Antibody variants against a Clostridium intestinale phage head-tail adaptor

The antibody Fv considered here covers a patch of strands and adjoining loops on the phage head-tail adaptor of Clostridium intestinale. This surface mixes lysines, arginines and glutamates with a tryptophan and other nonpolar side chains.

Target sequence: MEANKLNRKIEIQQYTEVENELFQMIREWKTVKEPWALVRYLGSEVKKFEEIGKEELHVDYVIVIRYRPGITTDMRVKYLDKILNIDSIINIGEQNKELCLLCKFQGEEDFRA

Starting Fv: VH: QVQLQESGPGLVKPSETLSLTCTVSGFSISNDDWHWVRQAPGKGLEWLGVILYDGIKSYNTPFTSRLTISVDTSKNQFSLKLSSVTAADTAVYYCAREGASGFQHWGQGTLVTVSS VL: EIVLTQSPDFQSVTPKEKVTITCRASQSVGNNVHWYQQKPDQSPKLLIKHASSLESGIPSRFSGSGSGTDFTLTINSLEAEDAATYYCQQGTPDGTTFGQGTKLEIK

Backbone model:
Amino acid sequence: MEANKLNRKIEIQQYTEVENELFQMIREWKTVKEPWALVRYLGSEVKKFEEIGKEELHVDYVIVIRYRPGITTDMRVKYLDKILNIDSIINIGEQNKELCLLCKFQGEEDFRA
Amino acid sequence: QVQLQESGPGLVKPSETLSLTCTVSGFSISNDDWHWVRQAPGKGLEWLGVILYDGIKSYNTPFTSRLTISVDTSKNQFSLKLSSVTAADTAVYYCAREGASGFQHWGQGTLVTVSS
Amino acid sequence: EIVLTQSPDFQSVTPKEKVTITCRASQSVGNNVHWYQQKPDQSPKLLIKHASSLESGIPSRFSGSGSGTDFTLTINSLEAEDAATYYCQQGTPDGTTFGQGTKLEIK
């Protein structure tokens, strides 16, 4: 095996309705997994697939994790203070070994205080 | 809030097997990576091993022949077995949860003494 | 295998002084280094994550810097409660390594 390329820890988050102490349904992002990952910033190369008549791919990051079921595109990745929306998920070679998450940068998590 | 608590015998005889359990509350054990770390009296922290959320295990090289880490998801516990112990295995043993930002949660530690 | 070497092993310091502890990795670890404080008879406590980010609830007199192989923990204006042993740590999915520790005492 090559040197372990999955050397960053990330958070995979799911938007979840929860009931607060006042019996109100609120929505919040909750971390559901914290896998080791490869985190690769693509810069502008992938974002600039500008060909006539083609849909432009707007992907800022490639995230690779070990395979697991239940990762969906309505989840997001938090890496350090960065929020990345999952645009698409690729099961590499359909071998159930690794998942490639194609992600768009949405912003940094703002800290109030 | 995640809480971890080590439990097990505080005294183990030489050549026998040291067995400890970490009970986790406030979070499902199957979602994180779980470590055992020990500290001999007056010494530094020594990492023993990890079990990843997907069941992959990795042990520190000196312990690969003697160490077993296991999980019981029904009890939300993970365990350490260290065989063929000697006085050199006397230490405080910690369990720890590894999140995205290092070891944020540690047990209180339990002293295990290896003595006749 | 990655070895973390801290310096100094021990330092006796006066309150209100600035204290610097270093951690050197035997090969590059990026910013995947964390710092812990351990007081006698207590579990380690996370202080600094990812080389420079302060953990929630940790006083701002603690700070961290570095990347690659050389990392520094700084305590600006030391307080008596900061007497403890400090450890750096790096991690991979194959395991983790701690530095040997730096013990700080108050003069």

All structures and binding outcomes here are computed, not measured. Antibody residues carry H: (heavy chain) or L: (light chain), target residues have no prefix, and numbering runs sequentially along each chain. Each variant is made from, and compared with, the parent sequence, meaning the best design so far.

1. Does H:Ala100Thr compromise binding? Prediction: Yes, severely. In CDR-H3, H:Ala100 rests against Lys9 and Glu11 and makes a backbone hydrogen bond to Glu34. With threonine, the antibody cannot be placed reliably on the target. The branched side chain may be too bulky for this close approach.

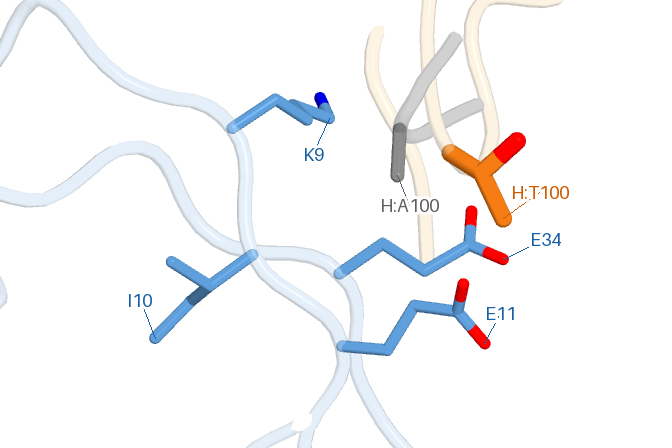
H:Ala100Thr, with the old side chain gray, the new one orange, and target residues Lys9, Ile10, Glu11 and Glu34 blue. Here and below, any dashes link polar atoms that lie close in one sampled model; some don't hold up in repeat predictions, and the text doesn't count them.

2. In what direction, if any, would H:Glu98Ile move binding? Prediction: Downward. H:Glu98 of CDR-H3 lies against Lys9, whereas the isoleucine variant yields no trustworthy complex. An acid plausibly suits the neighborhood of a lysine better than a hydrocarbon does.

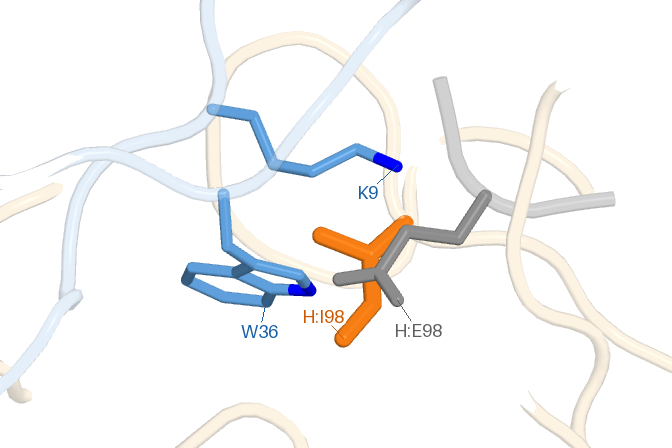
H:Glu98Ile beside target Lys9 and Trp36.

3. Would L:Asp94Ile likely compromise the antibody's hold? Prediction: Yes, and badly. L:Asp94 in CDR-L3 only grazes Asn4, yet the variant's binding mode is uncertain. So light a contact does not explain the loss; the aspartate may help shape its loop.

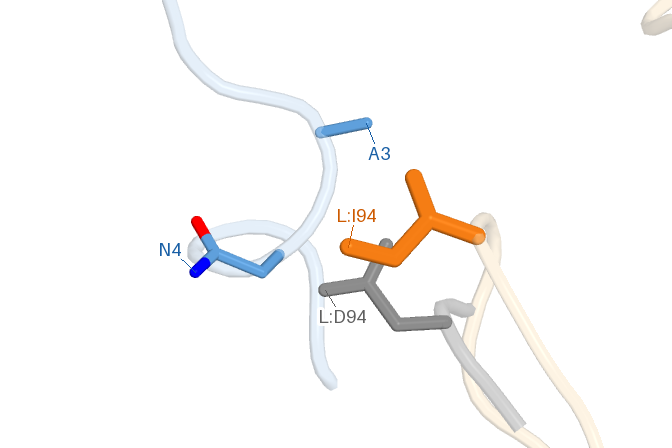
L:Asp94Ile near target Ala3 and Asn4.

4. After H:Asp33Ser, does the antibody bind more or less avidly? Prediction: Much less avidly, it seems. H:Asp33 in CDR-H1 forms a salt bridge with Lys9 and a hydrogen bond to Trp36. Serine leaves no dependable docked structure, probably because it has neither the charge nor the reach to pair with the lysine.

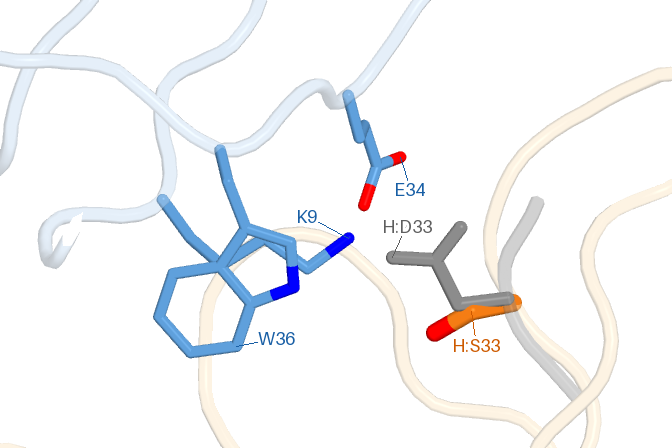
H:Asp33Ser laid onto the parent's pose, with target Lys9, Glu34 and Trp36.

5. Does L:Thr92Phe compromise binding? Prediction: Yes, greatly. L:Thr92 in CDR-L3 just brushes Trp36. An aromatic ring could in principle stack there, but no convincing complex emerges, suggesting that phenylalanine lacks room.

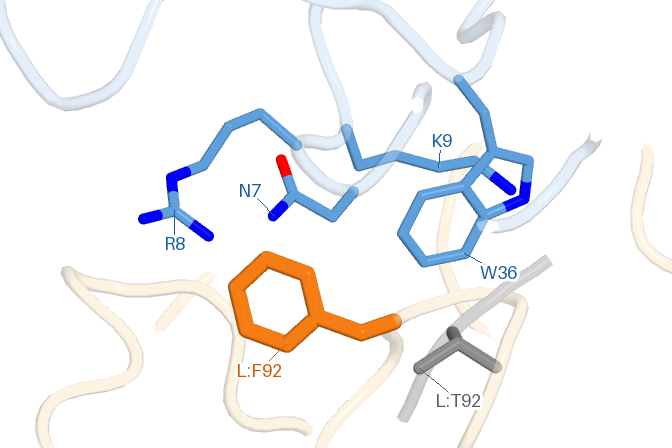
L:Thr92Phe with target Asn7, Arg8, Lys9 and Trp36.

6. Which way, if at all, would H:Asp32Arg move binding? Prediction: Upward. H:Asp32 in CDR-H1 puts a negative charge close to Glu34. Arginine instead forms a salt bridge with Glu34 and hydrogen-bonds to the backbone of Thr31 and Val32. Next door, H:Asn31 gains packing against Lys33 and a hydrogen bond to Arg68. Turning repulsion into attraction is the likely benefit, and the mutation joins the parent sequence.

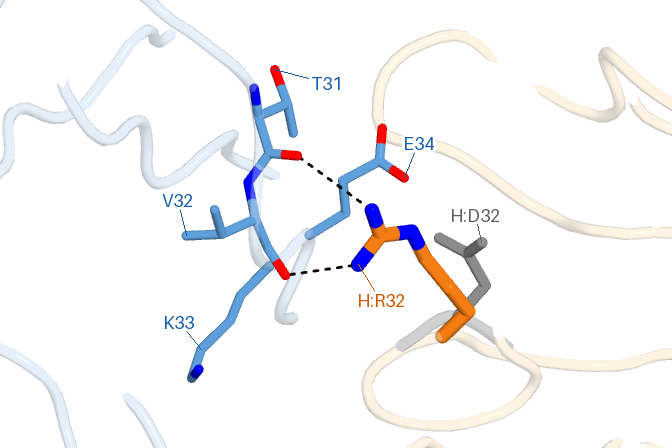
H:Asp32Arg alongside target Thr31, Val32, Lys33 and Glu34.

7. Would L:Gly30Glu likely compromise the hold on the target? Prediction: Unlikely; the hold would probably tighten. L:Gly30 in CDR-L1 has no lasting target contact, while glutamate reaches Arg8 to form a salt bridge. The hydrogen bond from H:Asp33 to Trp36, which comes and goes between models, also returns. The added charge pair probably accounts for the gain, and the mutation is carried forward.

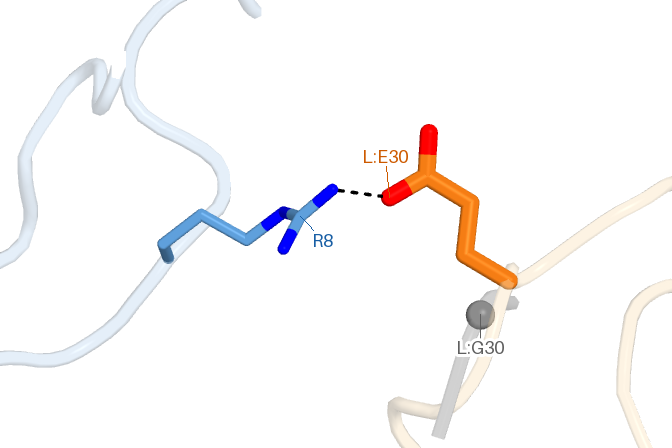
L:Gly30Glu and target Arg8.

8. After H:Leu52Tyr, is the target bound more or less avidly? Prediction: Less avidly, it seems. H:Leu52 in CDR-H2 lightly touches Trp36 and Arg66. Tyrosine presses against Trp36, and L:Pro93 gains contact with Asn7, but H:Asp33 loses its hydrogen bond to Trp36. The larger ring may disturb the fit around the tryptophan.

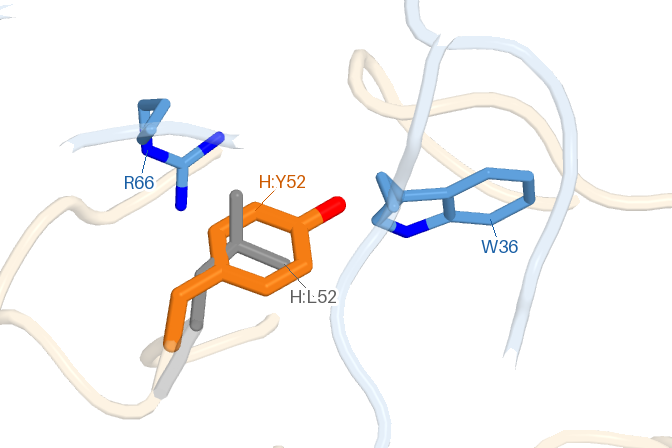
H:Leu52Tyr near target Trp36 and Arg66.

9. Does H:Leu52Gly compromise binding? Prediction: Yes, binding is compromised. Glycine gives up leucine's light contacts. H:Tyr53 also loses its hydrogen bond to the Arg66 backbone, and H:Ile56 no longer rests on Arg66. Leucine may therefore help position its CDR-H2 neighbors.

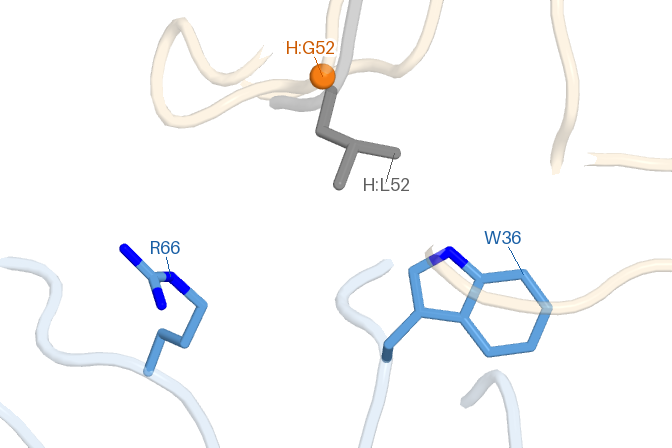
H:Leu52Gly with target Trp36 and Arg66.

10. In what direction, if any, would L:Asn32Glu shift binding? Prediction: Sharply downward. L:Asn32 in CDR-L1 skims Asn7 and Arg8, and with glutamate the antibody's placement becomes unreliable. These contacts leave the cause unclear, but a nearby arginine evidently does not guarantee that an acid will help.

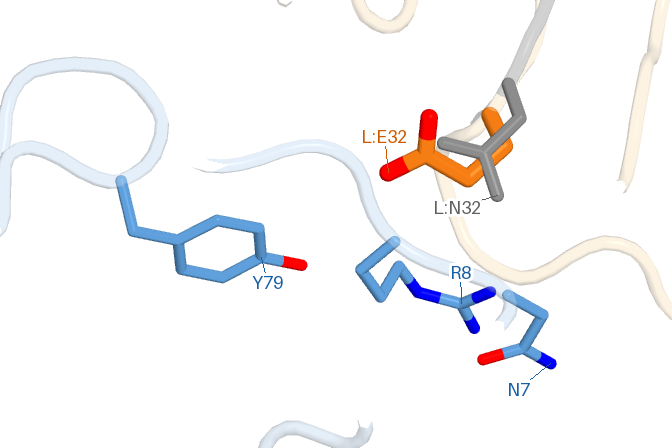
L:Asn32Glu near target Asn7, Arg8 and Tyr79.

11. Would H:Leu52Phe likely compromise the antibody's hold? Prediction: Yes, the hold would likely loosen. Like tyrosine, phenylalanine makes fuller contact with Trp36 than leucine does, while the hydrogen bond from H:Asp33 to Trp36 disappears. The shared result points to the ring's bulk rather than tyrosine's hydroxyl.

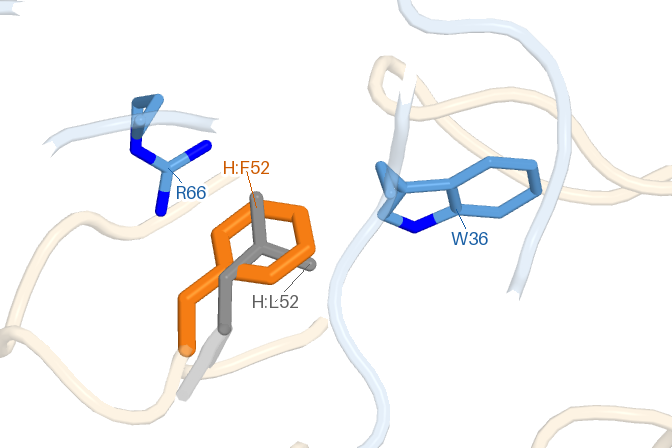
H:Leu52Phe beside target Trp36 and Arg66.

12. After H:Tyr53Asp, does the antibody bind more or less avidly? Prediction: More avidly, it seems. H:Tyr53 in CDR-H2 lies against Pro35 and Arg68 and hydrogen-bonds to the Arg66 backbone. Aspartate trades these contacts for a salt bridge with Arg68, which loses its hydrogen bond to H:Asn31. Matching charge appears to be worth more here than aromatic packing, and the parent sequence takes on this mutation.

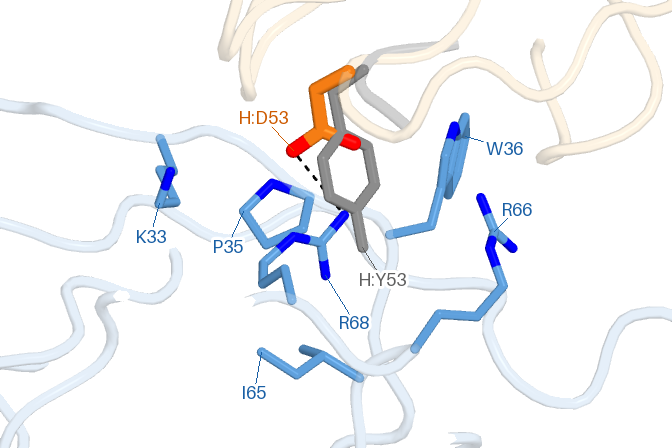
H:Tyr53Asp among target residues including Pro35, Arg66 and Arg68.

13. Does H:Gly99Lys compromise binding? Prediction: Yes, severely. H:Gly99 in CDR-H3 grazes Lys9 and Glu34, and lysine only brushes Glu11 and Glu34, forming no salt bridge. H:Ala100 loses its backbone hydrogen bond to Glu34, and H:Arg32 its packing against Val32. A new salt bridge from H:Asp54 to Arg68 does not compensate, nor do hydrogen bonds from L:Glu30 to Asn7 and L:Asn31 to Arg8. The loop probably needs glycine's small size or flexibility to sit closely.

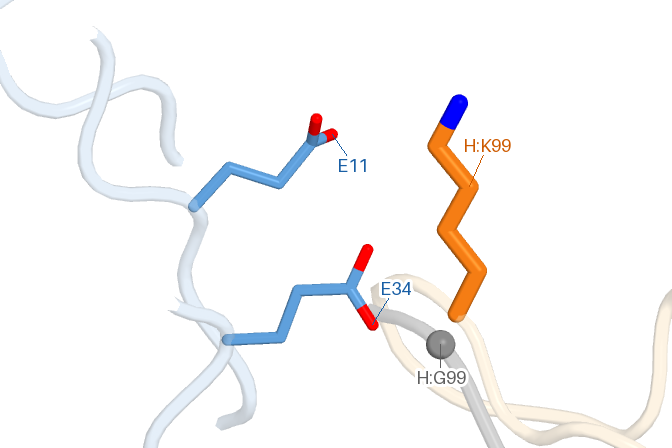
H:Gly99Lys with target Glu11 and Glu34.

14. Which way, if at all, would H:Glu98Gly move binding? Prediction: Downward. Glutamate's packing against Lys9 gives way to a faint contact with Glu34, although L:Pro93 picks up Asn7. Since isoleucine also fares worse, this position seems to benefit from glutamate's particular combination of length and charge.

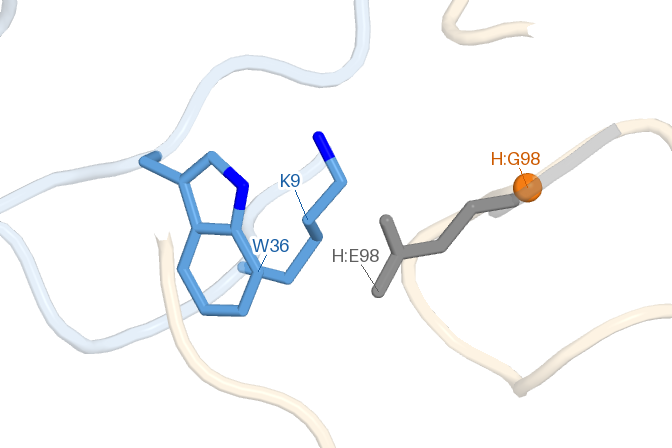
H:Glu98Gly near target Lys9 and Trp36.

15. Would H:Asp33Tyr likely compromise the hold on the target? Prediction: Yes, by a wide margin. Tyrosine settles against Trp36 but forfeits the salt bridge with Lys9. L:Asn32 gains a hydrogen bond to the Asn7 backbone, while H:Arg32 loses its packing against Val32 and H:Ala100 its backbone bond to Glu34. Together with the serine variant, this suggests that the negative charge is what matters.

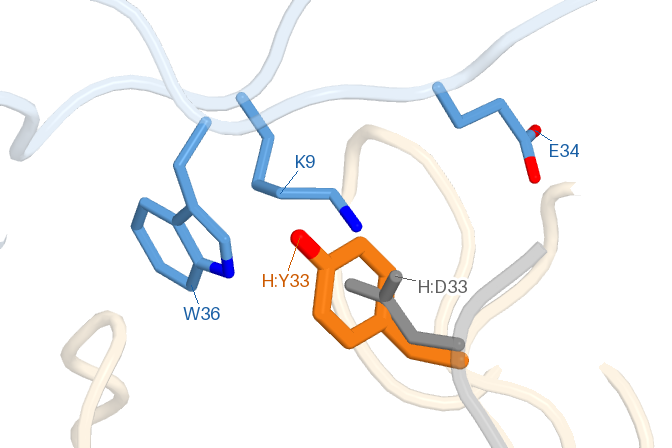
H:Asp33Tyr with target Lys9, Glu34 and Trp36.

16. After H:Ala100Asn, is the target bound more or less avidly? Prediction: Less avidly, apparently. Asparagine touches and hydrogen-bonds to Glu11 but lacks alanine's contact with Lys9 and backbone bond to Glu34. Elsewhere, H:Asp53 meets Pro35, H:Asp54 pairs with Arg68 and L:Glu30 bonds to Asn7, while H:Arg32 stops packing against Val32. As with threonine, a side chain larger than alanine seems to fit poorly.

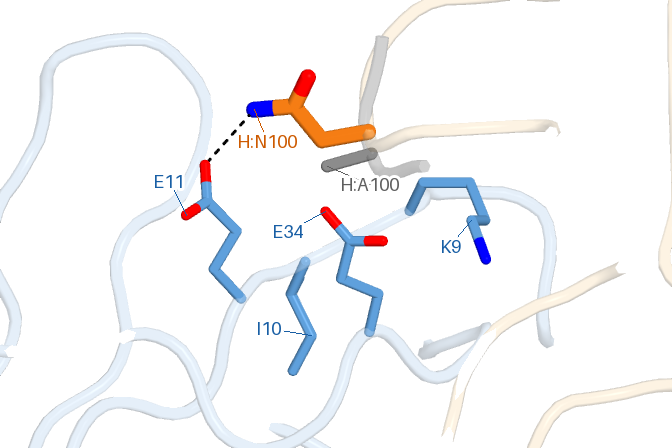
H:Ala100Asn beside target Lys9, Ile10, Glu11 and Glu34.

The best design overall combines H:Asp32Arg, L:Gly30Glu and H:Tyr53Asp. It is predicted to bind far better than the starting Fv, with moderate confidence in the modelled interface.

Final Fv: VH: QVQLQESGPGLVKPSETLSLTCTVSGFSISNRDWHWVRQAPGKGLEWLGVILDDGIKSYNTPFTSRLTISVDTSKNQFSLKLSSVTAADTAVYYCAREGASGFQHWGQGTLVTVSS VL: EIVLTQSPDFQSVTPKEKVTITCRASQSVENNVHWYQQKPDQSPKLLIKHASSLESGIPSRFSGSGSGTDFTLTINSLEAEDAATYYCQQGTPDGTTFGQGTKLEIK

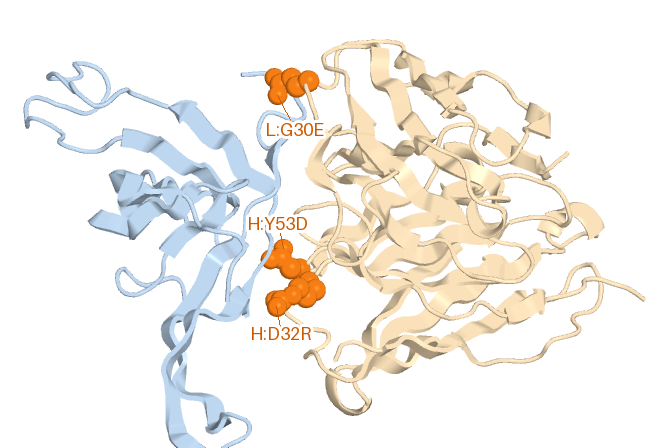
The whole final complex, with the target pale blue, the antibody pale orange and the side chains that differ from the start as orange spheres.

Against this target, the predictions favor well-placed complementary charges. Acids belong at H:33, H:53, H:54 and L:30, facing Lys9, Arg68, Arg66 and Arg8 respectively, with H:Glu98 also lying against Lys9. Glu34 calls for positive partners, supplied by H:Arg32 and H:Arg97. Around these pairs, H:Asn31 bonds to Lys33, H:Ile56 rests on Arg66, L:His50 meets Leu80, and L:Pro93 lies against Leu6 and Trp36.

The predictions also favor small residues in CDR-H3, namely H:Gly99 and H:Ala100, and a medium-sized leucine at H:52. They argue against an acid at H:32, against giving up the acids at H:33 and H:98, and against adding aromatic rings around Trp36. L:Asn32, L:Thr92 and L:Asp94 are best kept, since their contacts are slight but the replacement tried at each carries a large predicted cost.